Student: The target is PqqD, an alphaproteobacterial peptide chaperone in pyrroloquinoline quinone biosynthesis. Its sequence is: MTDSAVPRFATGMKFRFDTVRERWVVLGPERLFLPDETAVEVLKLVDGQRSLDDIADALAARFDAPRETIAVDVAAMLRDLAEKGAIRL

The starting binder is a nanobody, numbered sequentially along its chain: QVQLQESGGGLVQAGGSLRLSCAASGYAVSRLAVGWYRQAPGKEREFVAAIKLLSVTDYADSVKGRFTISRDNAKNTVYLQMNSLKPEDTAVYYCAADDFLDPEDEYWGQGTQVTVSS

Computed backbone of the complex, before any changes:
């Protein structure tokens, strides 16, 4: 599966380390997302330049799961965040 | 709302195998971190195994090498393959899930009994 969409955080959304919570967060005007350790690794690759394929390739070099499984998981996560207004695809 | 239904429990002889299923409805299992927990009578509930985003898995030391967790997105189901079962594996097994973007949304199944006879 190939996917040339290039995700980016929507205007007003910030992906940052929250020192009070001691975890990475996605923070916007009306919402807070608390991604787990693995979701954080996906979000670290959302830079407005890497396509979904590029993100899946980078994660496949680090994780033991099949590349196709990674691609499906990445696309599903980022589509959900796009539906929630945190990411643009 | 997410609903989880466990199945596949039963009685098995020591050394045998069982496969538990956790069927999710109301949400795609690919958007959940799914785990198995177990509770024997008179004991605290304990972690068994979990599968997260990117198929990252984790196992309790007591089951490593014997149990395998997996996910089938097409069937919206998570499995726990339990091999080389021992009497100490006897417990009610619970499937639990949370949204890996919002851990305050936690969901539990009703449990399935696993009994391992010697």
């Amino acid at each position: 599966m190939t996917d040339s969409a290039v995700p980016r955080f929507a205007t007003g959304m910030k992906f940052r380390f929250d020192t009070v919570r001691e975890r990475w967060v996605v923070l916007g005007p009306e919402r807070l997302f608390l991604p787990d350790e693995t979701a954080v690794e996906v979000l670290k690759l959302v830079d407005g330049q890497r396509s979904l394929d590029d993100i899946a390739d980078a994660l496949a070099a680090r994780f033991d799961a099949p590349r196709e499984t990674i691609a499906v998981d990445v696309a599903a996560m980022l589509r959900d965040l796009a539906e929630k207004g945190a990411i643009r695809l | 709302q997410v609903q989880l239904q466990e199945s596949g429990g039963g009685l098995v002889q020591a050394g045998g195998s069982l496969r538990l299923s956790c069927a999710a409805s109301g949400y795609a299992v690919s958007r959940l971190a799914v785990g198995w927990y177990r509770q024997a009578p008179g004991k605290e509930r304990e972690f068994v195994a979990a599968i997260k985003l990117l198929s990252v898995t984790d196992y309790a030391d007591s089951v490593k090498g014997r149990f395998t967790i997996s996910r089938d997105n097409a069937k919206n189901t998570v499995y726990l393959q339990m091999n080389s079962l021992k009497p100490e594996d006897t417990a009610v097994y619970y499937c639990a899930a949370d949204d890996f973007l919002d851990p305050e949304d936690e969901y539990w199944g009703q449990g399935t009994q696993v009994t391992v006879s010697s």

Where does it sit?

Tutor: Against the target's helices around Thr38 and Asp73, and the strand and loop from Phe33 to Asp36. All structures and binding effects here are computed, not measured. Each mutant is compared with the working design, the best so far.

Student: Take K52Q, L101V and P103M. In CDR2, Lys52 grazes target Asp36. In CDR3, Leu101 touches target Pro35 and Leu81 and makes a backbone hydrogen bond with Leu34, which Pro103 also touches.

Tutor: The mutant is predicted to bind worse. It cannot be placed reliably, so the cause is unclear.

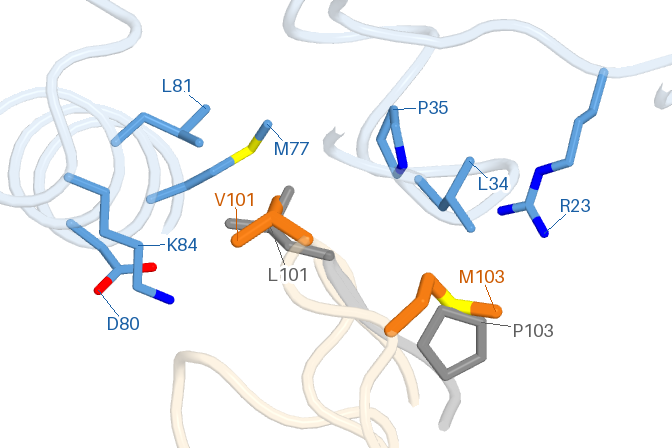
L101V and P103M near target Leu34, Pro35 and Leu81, with old side chains gray, new ones orange and target residues blue. In every panel, a dashed line is a polar contact in that particular model; a bond that most other predictions lack is treated as absent in the text.

Student: What about S30D and L53P? Ser30 in CDR1 brushes target Asp73 and Ala76; Leu53 in CDR2 rests against target Thr38, Ala39 and Asp73.

Tutor: Predicted affinity is lower, and the pose is uncertain. Aspartate might repel target Asp73, or proline might distort CDR2.

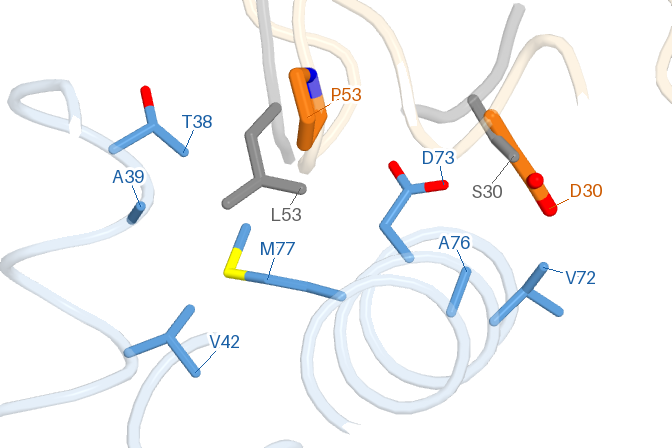
S30D and L53P near target Thr38, Ala39, Asp73 and Ala76.

Student: And F100I? Phe100 in CDR3 lies against target Asp36 and Met77, its backbone hydrogen-bonded to that of Asp36.

Tutor: It is predicted to bind far better and becomes the working design. Isoleucine keeps the same contacts, so they don't explain the gain; its shape may simply fit better.

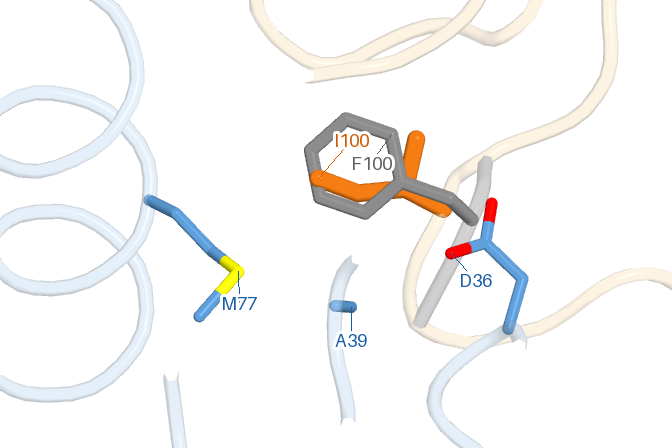
F100I beside target Asp36, Ala39 and Met77.

Student: How do K52R and D102N fare? Lys52 now has no lasting contact, and Asp102 in CDR3 skims target Leu34.

Tutor: They come out ahead in the prediction, and both are kept. Arg52 brushes target Asp36 and Thr38, while Asn102 still skims Leu34. A more positive binder may suit this acidic site, though neither mutation is isolated.

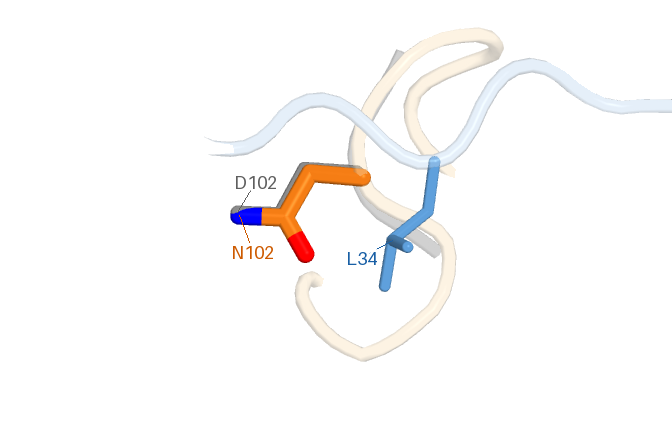
D102N beside target Leu34.

Student: Consider L54I and V56I in CDR2. Leu54 nestles among target Thr38, Val42, Leu59, Phe63 and Ile70, with a backbone hydrogen bond to Asp73. Val56 touches target Phe63.

Tutor: The modelled interaction gets weaker. Ile56 keeps its contact, but Ile54 loses target Val42 and Leu59. Branching next to the backbone probably limits its reach into this pocket.

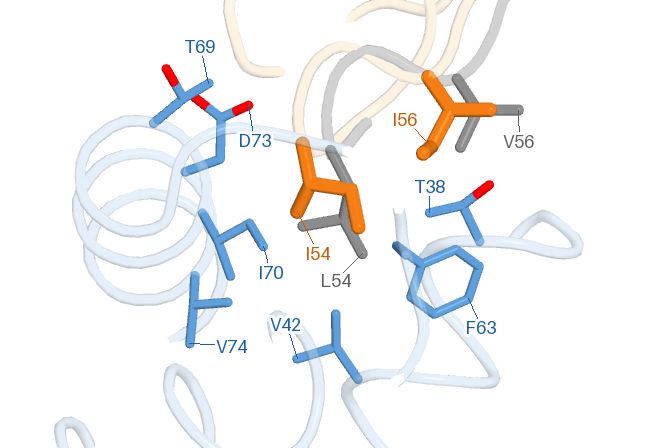
L54I and V56I near target Thr38, Val42, Phe63 and Ile70.

Student: What of R31Y with I100N? Arg31 in CDR1 forms a salt bridge with target Asp80, and Ile100 contacts target Asp36 and Met77.

Tutor: Predicted affinity is much lower. Tyr31 leans on target Ala76 and Asp80 without a salt bridge, and Asn100 retains only the backbone bond. Either loss could matter.

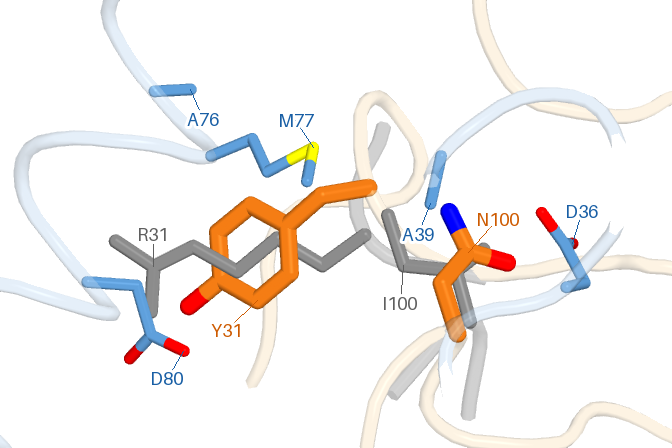
R31Y and I100N near target Asp36, Ala76, Met77 and Asp80.

Student: Suppose we make Y27N, I100V and L101P. Tyr27 in CDR1 grazes target Asp80 and Lys84, while Ile100 and Leu101 pair with the target backbone at Asp36 and Leu34.

Tutor: That falls far behind in the prediction, with no dependable pose. Proline lacks a backbone NH and might disrupt the pairing, but the other mutations could contribute.

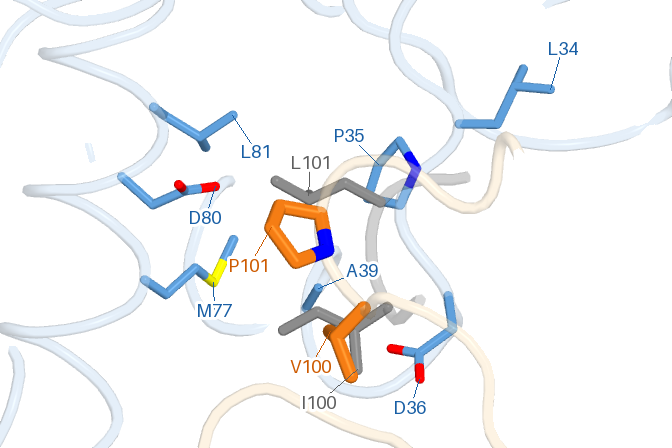
I100V and L101P near target Leu34, Pro35, Asp36 and Met77.

Student: And E104D? Glu104 in CDR3 makes no persistent contact.

Tutor: It is predicted to be neutral and is not kept. Asp104 likewise stays clear of the target, with the same charge.

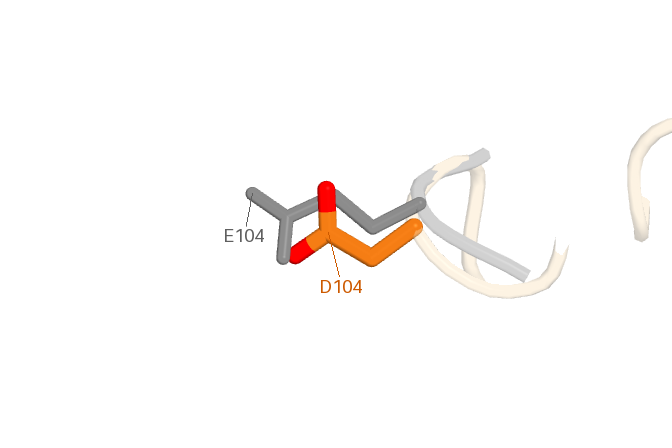
E104D, with no target residue close enough to draw.

Student: What does R31K do, given Arg31's salt bridge to target Asp80?

Tutor: Predicted affinity is about the same, so the working design stands. Lysine preserves the bridge, suggesting either positive side chain serves.

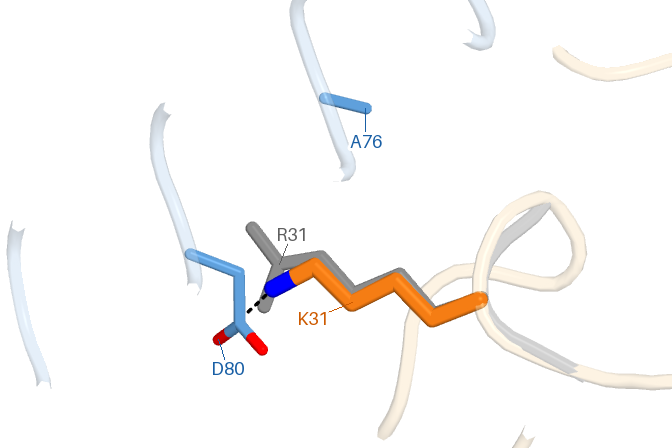
R31K beside target Ala76 and Asp80.

Student: How about A33R, L53Y and L101Y? Ala33 in CDR1 brushes target Asp36, Leu53 meets target Thr38, Ala39 and Asp73, and Leu101 meets target Pro35 and Leu81.

Tutor: The mutant is predicted to bind far worse, and its placement is uncertain. All the new side chains are larger, so crowding somewhere is plausible.

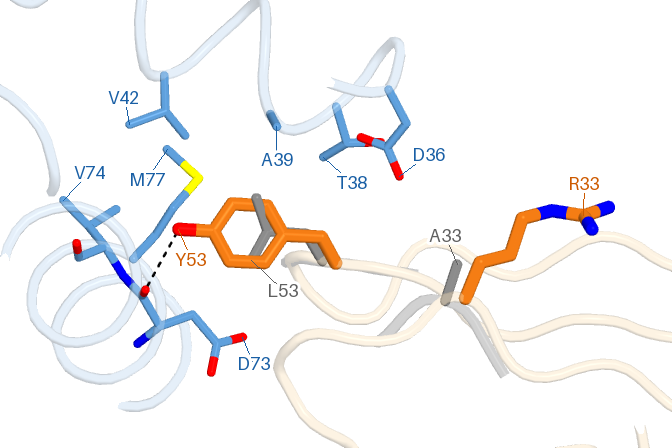
A33R and L53Y near target Asp36, Thr38, Ala39 and Asp73.

Student: What if A28P joins R31K? Ala28 in CDR1 has no steady partner, and Arg31 pairs with target Asp80.

Tutor: The modelled interaction is essentially unchanged, and the pair is not adopted. Pro28 stays off the target, and Lys31 maintains the bridge.

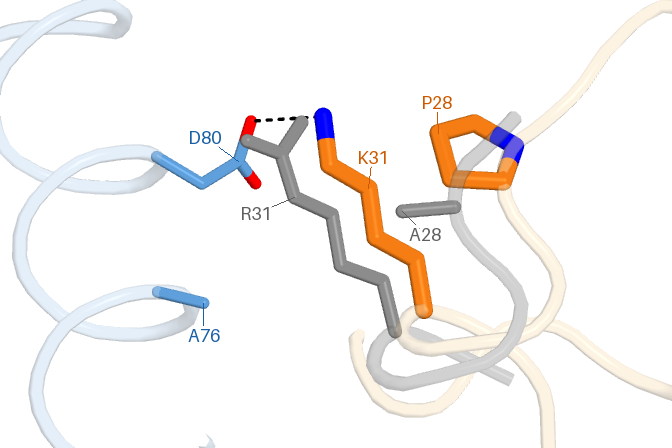
A28P and R31K near target Ala76 and Asp80.

Student: Take L53I and L54N. Leu53 lies over target Thr38 and Ala39, and Leu54 fills the pocket.

Tutor: They are predicted to be strongly deleterious, leaving no trustworthy pose. Polar asparagine probably suits that greasy pocket poorly, though Ile53 may share the blame.

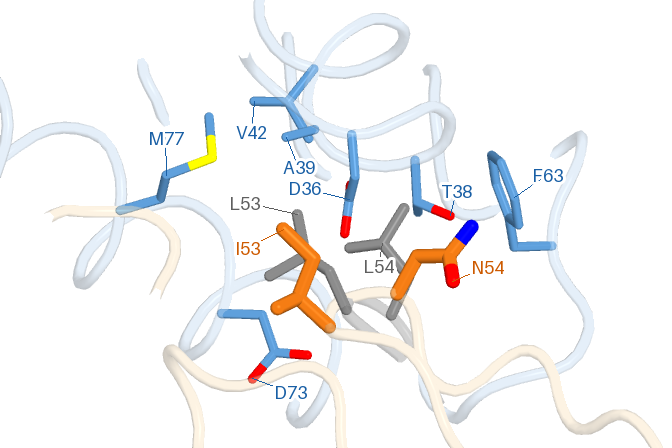
L53I and L54N, laid onto the earlier design's pose, near target Thr38, Ala39, Val42 and Phe63.

Student: What about A28P, S30I and R31K? Ala28 is free of the target, Ser30 only grazes target Asp73 and Ala76, and Arg31 bridges to target Asp80.

Tutor: This is predicted to bind better, and all three enter the working design. Pro28 and Lys31 behave as before, while Ile30 settles against target Val72, Asp73 and Ala76. Since the other two were neutral together, S30I likely earns the gain by covering more helix surface.

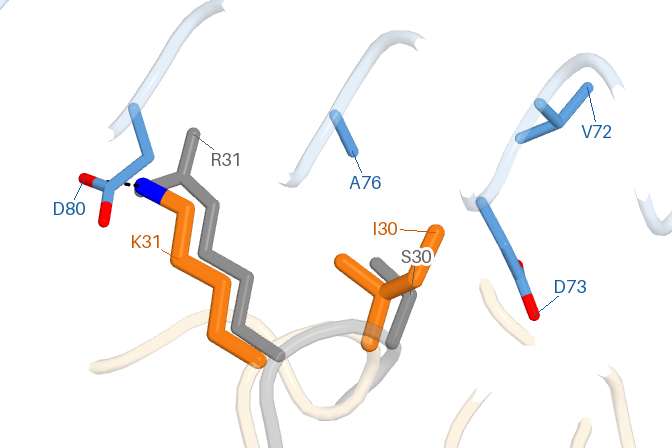
S30I and R31K near target Val72, Asp73, Ala76 and Asp80.

Student: And K31Y, R52K and I100V? Lys31 pairs with target Asp80, Arg52 skims target Asp36 and Thr38, and Ile100 touches target Asp36 and Met77.

Tutor: The modelled interaction gets much weaker. Tyr31 hydrogen-bonds to target Ala76's backbone but gives up the salt bridge, and Lys52 makes only glancing contacts. Val100 loses target Met77, and Ile30 loses target Val72. The bridge and Met77 again vanish together, so their effects remain entangled.

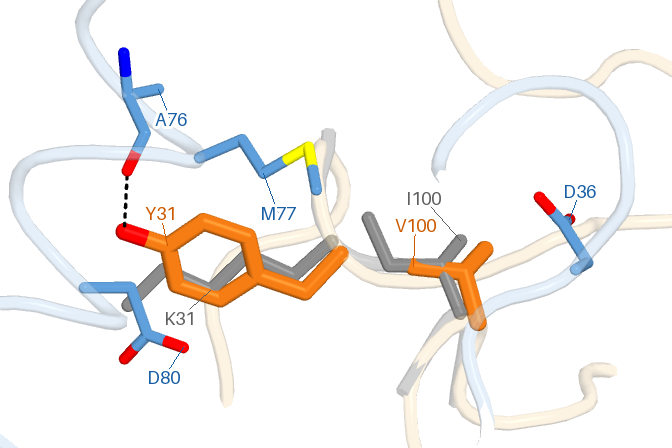
K31Y and I100V near target Asp36, Ala76, Met77 and Asp80.

Student: Consider I30V and L101Y. Ile30 covers target Val72, Asp73 and Ala76; Leu101 now touches target Phe33, Pro35 and Leu81.

Tutor: They come out level in the prediction and are not kept. Val30 loses target Val72. Tyr101 holds its backbone bond, trades target Pro35 for Met77 and Lys84, and hydrogen-bonds to Asp80. Binder Lys31 also nears the like-charged target Lys84. Gains and losses may cancel, or all be small.

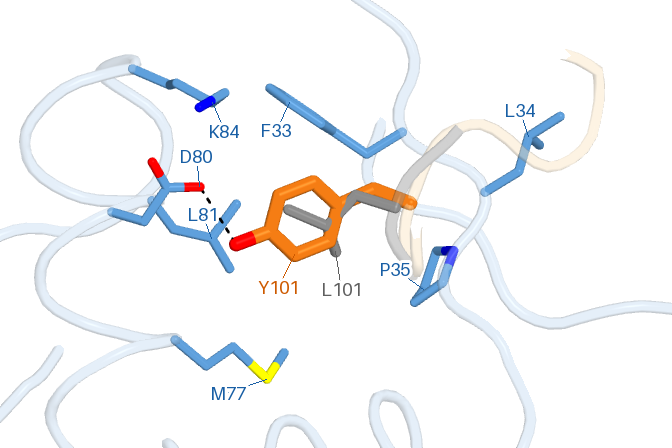
L101Y among target Phe33, Pro35, Met77, Asp80, Leu81 and Lys84.

Student: What happens with K31R, L53F and L101F? Lys31 bridges to target Asp80, Leu53 contacts target Thr38, Ala39 and Asp73, and Leu101 contacts target Phe33, Pro35 and Leu81.

Tutor: Predicted affinity is far lower. Arg31 keeps the bridge, both phenylalanines reach target Met77, and Phe53 adds target Val42. Yet binder Leu54 loses target Thr38 and Leu59, and Ile30 loses target Val72. Extra bulk, perhaps at 53, may unseat the neighbouring residues.

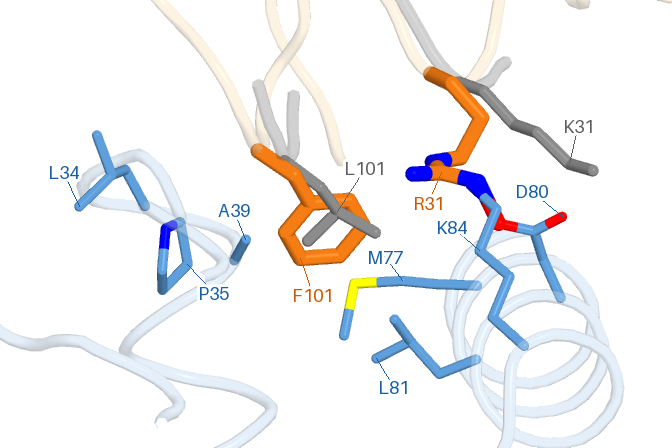
K31R and L101F near target Pro35, Met77, Asp80 and Leu81.

Student: How do S55G and I100F do? Ser55 in CDR2 brushes target Ala65, Thr69 and Asp73; Ile100 rests on target Asp36 and Met77.

Tutor: The pair is predicted to be deleterious. Gly55 gains a backbone hydrogen bond to target Asp73, Leu53 reaches target Met77, and Phe100 matches isoleucine's contacts. That doesn't explain the drop, but undoing the favorable F100I probably contributes.

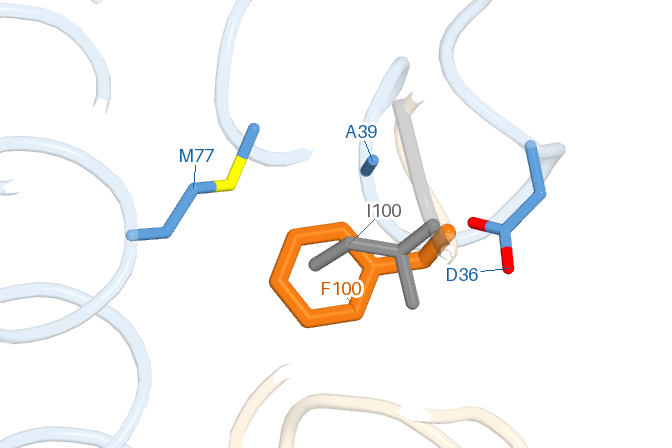
I100F beside target Asp36, Ala39 and Met77.

Student: And L54V alone? Leu54 contacts target Thr38, Val42, Leu59, Phe63 and Ile70.

Tutor: It is predicted to bind much worse. Val54 keeps the backbone bond to target Asp73 but loses Thr38, Val42 and Leu59, although Leu53 picks up target Met77. Valine is probably too short to fill the pocket.

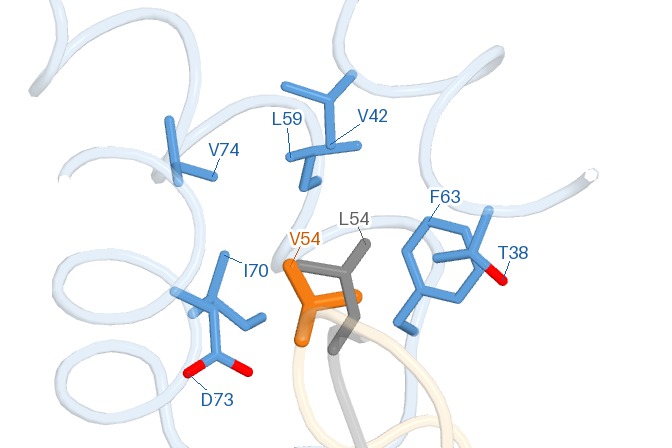
L54V among target Thr38, Val42, Leu59, Phe63 and Ile70.

Student: What about D98T and I100Y? Asp98 in CDR3 has no stable contact, and Ile100 lies against target Asp36 and Met77.

Tutor: The modelled interaction gets stronger, and both are kept. Tyr100 stops resting on target Asp36 but retains the backbone bond and Met77, and adds a hydrogen bond to target Asp80. Thr98 makes no steady contact, and Lys31 nears target Lys84. The hydroxyl may supply what phenylalanine lacks, though removing Asp98's negative charge could also help.

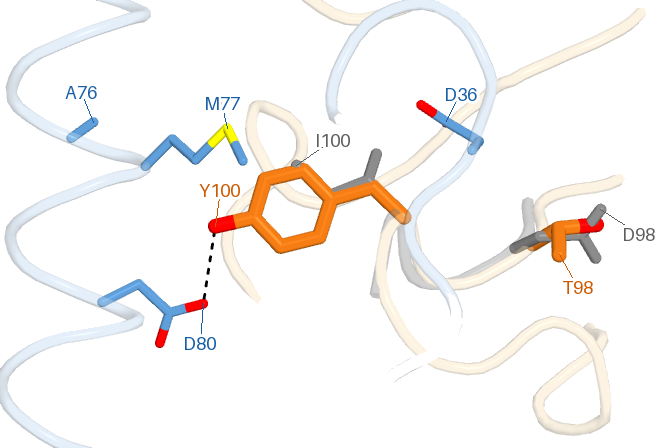
D98T and I100Y near target Asp36, Ala76, Met77 and Asp80.

Student: Which design is best overall?

Tutor: That one, with a confidently modelled interface and far higher predicted affinity than the start. It carries A28P, S30I, R31K, K52R, D98T, F100Y and D102N: QVQLQESGGGLVQAGGSLRLSCAASGYPVIKLAVGWYRQAPGKEREFVAAIRLLSVTDYADSVKGRFTISRDNAKNTVYLQMNSLKPEDTAVYYCAATDYLNPEDEYWGQGTQVTVSS

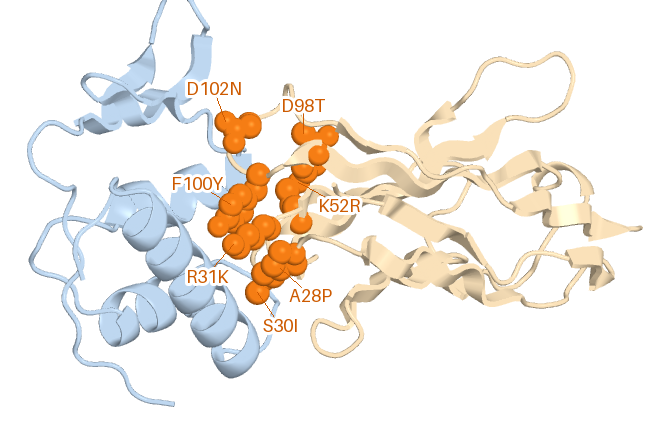
The final complex, target pale blue and binder pale orange, with side chains that differ from the start as orange spheres.

Student: So what does this target want?

Tutor: The predictions favor leucine at binder position 54, deep in the pocket formed by target Val42, Leu59, Phe63 and Ile70, with Leu53 and Val56 alongside. Position 30 suits a hydrophobic side chain such as isoleucine against target Asp73 and Ala76. Lysine or arginine at 31 pairs with target Asp80, while framework Arg71, never varied, pairs with target Asp73.

In CDR3, they favor backbone pairing with target Leu34 and Asp36. Position 100 does best with isoleucine, or tyrosine alongside Thr98, touching target Met77. Leucine serves at 101, where tyrosine also appears tolerated.

The clearest thing to avoid is a shorter side chain at 54. On evidence from combined mutations, the predictions also disfavor isoleucine or asparagine there, aromatic rings at 53, proline at 53 or 101, and losing the charge at 31 together with the Met77 contact at 100.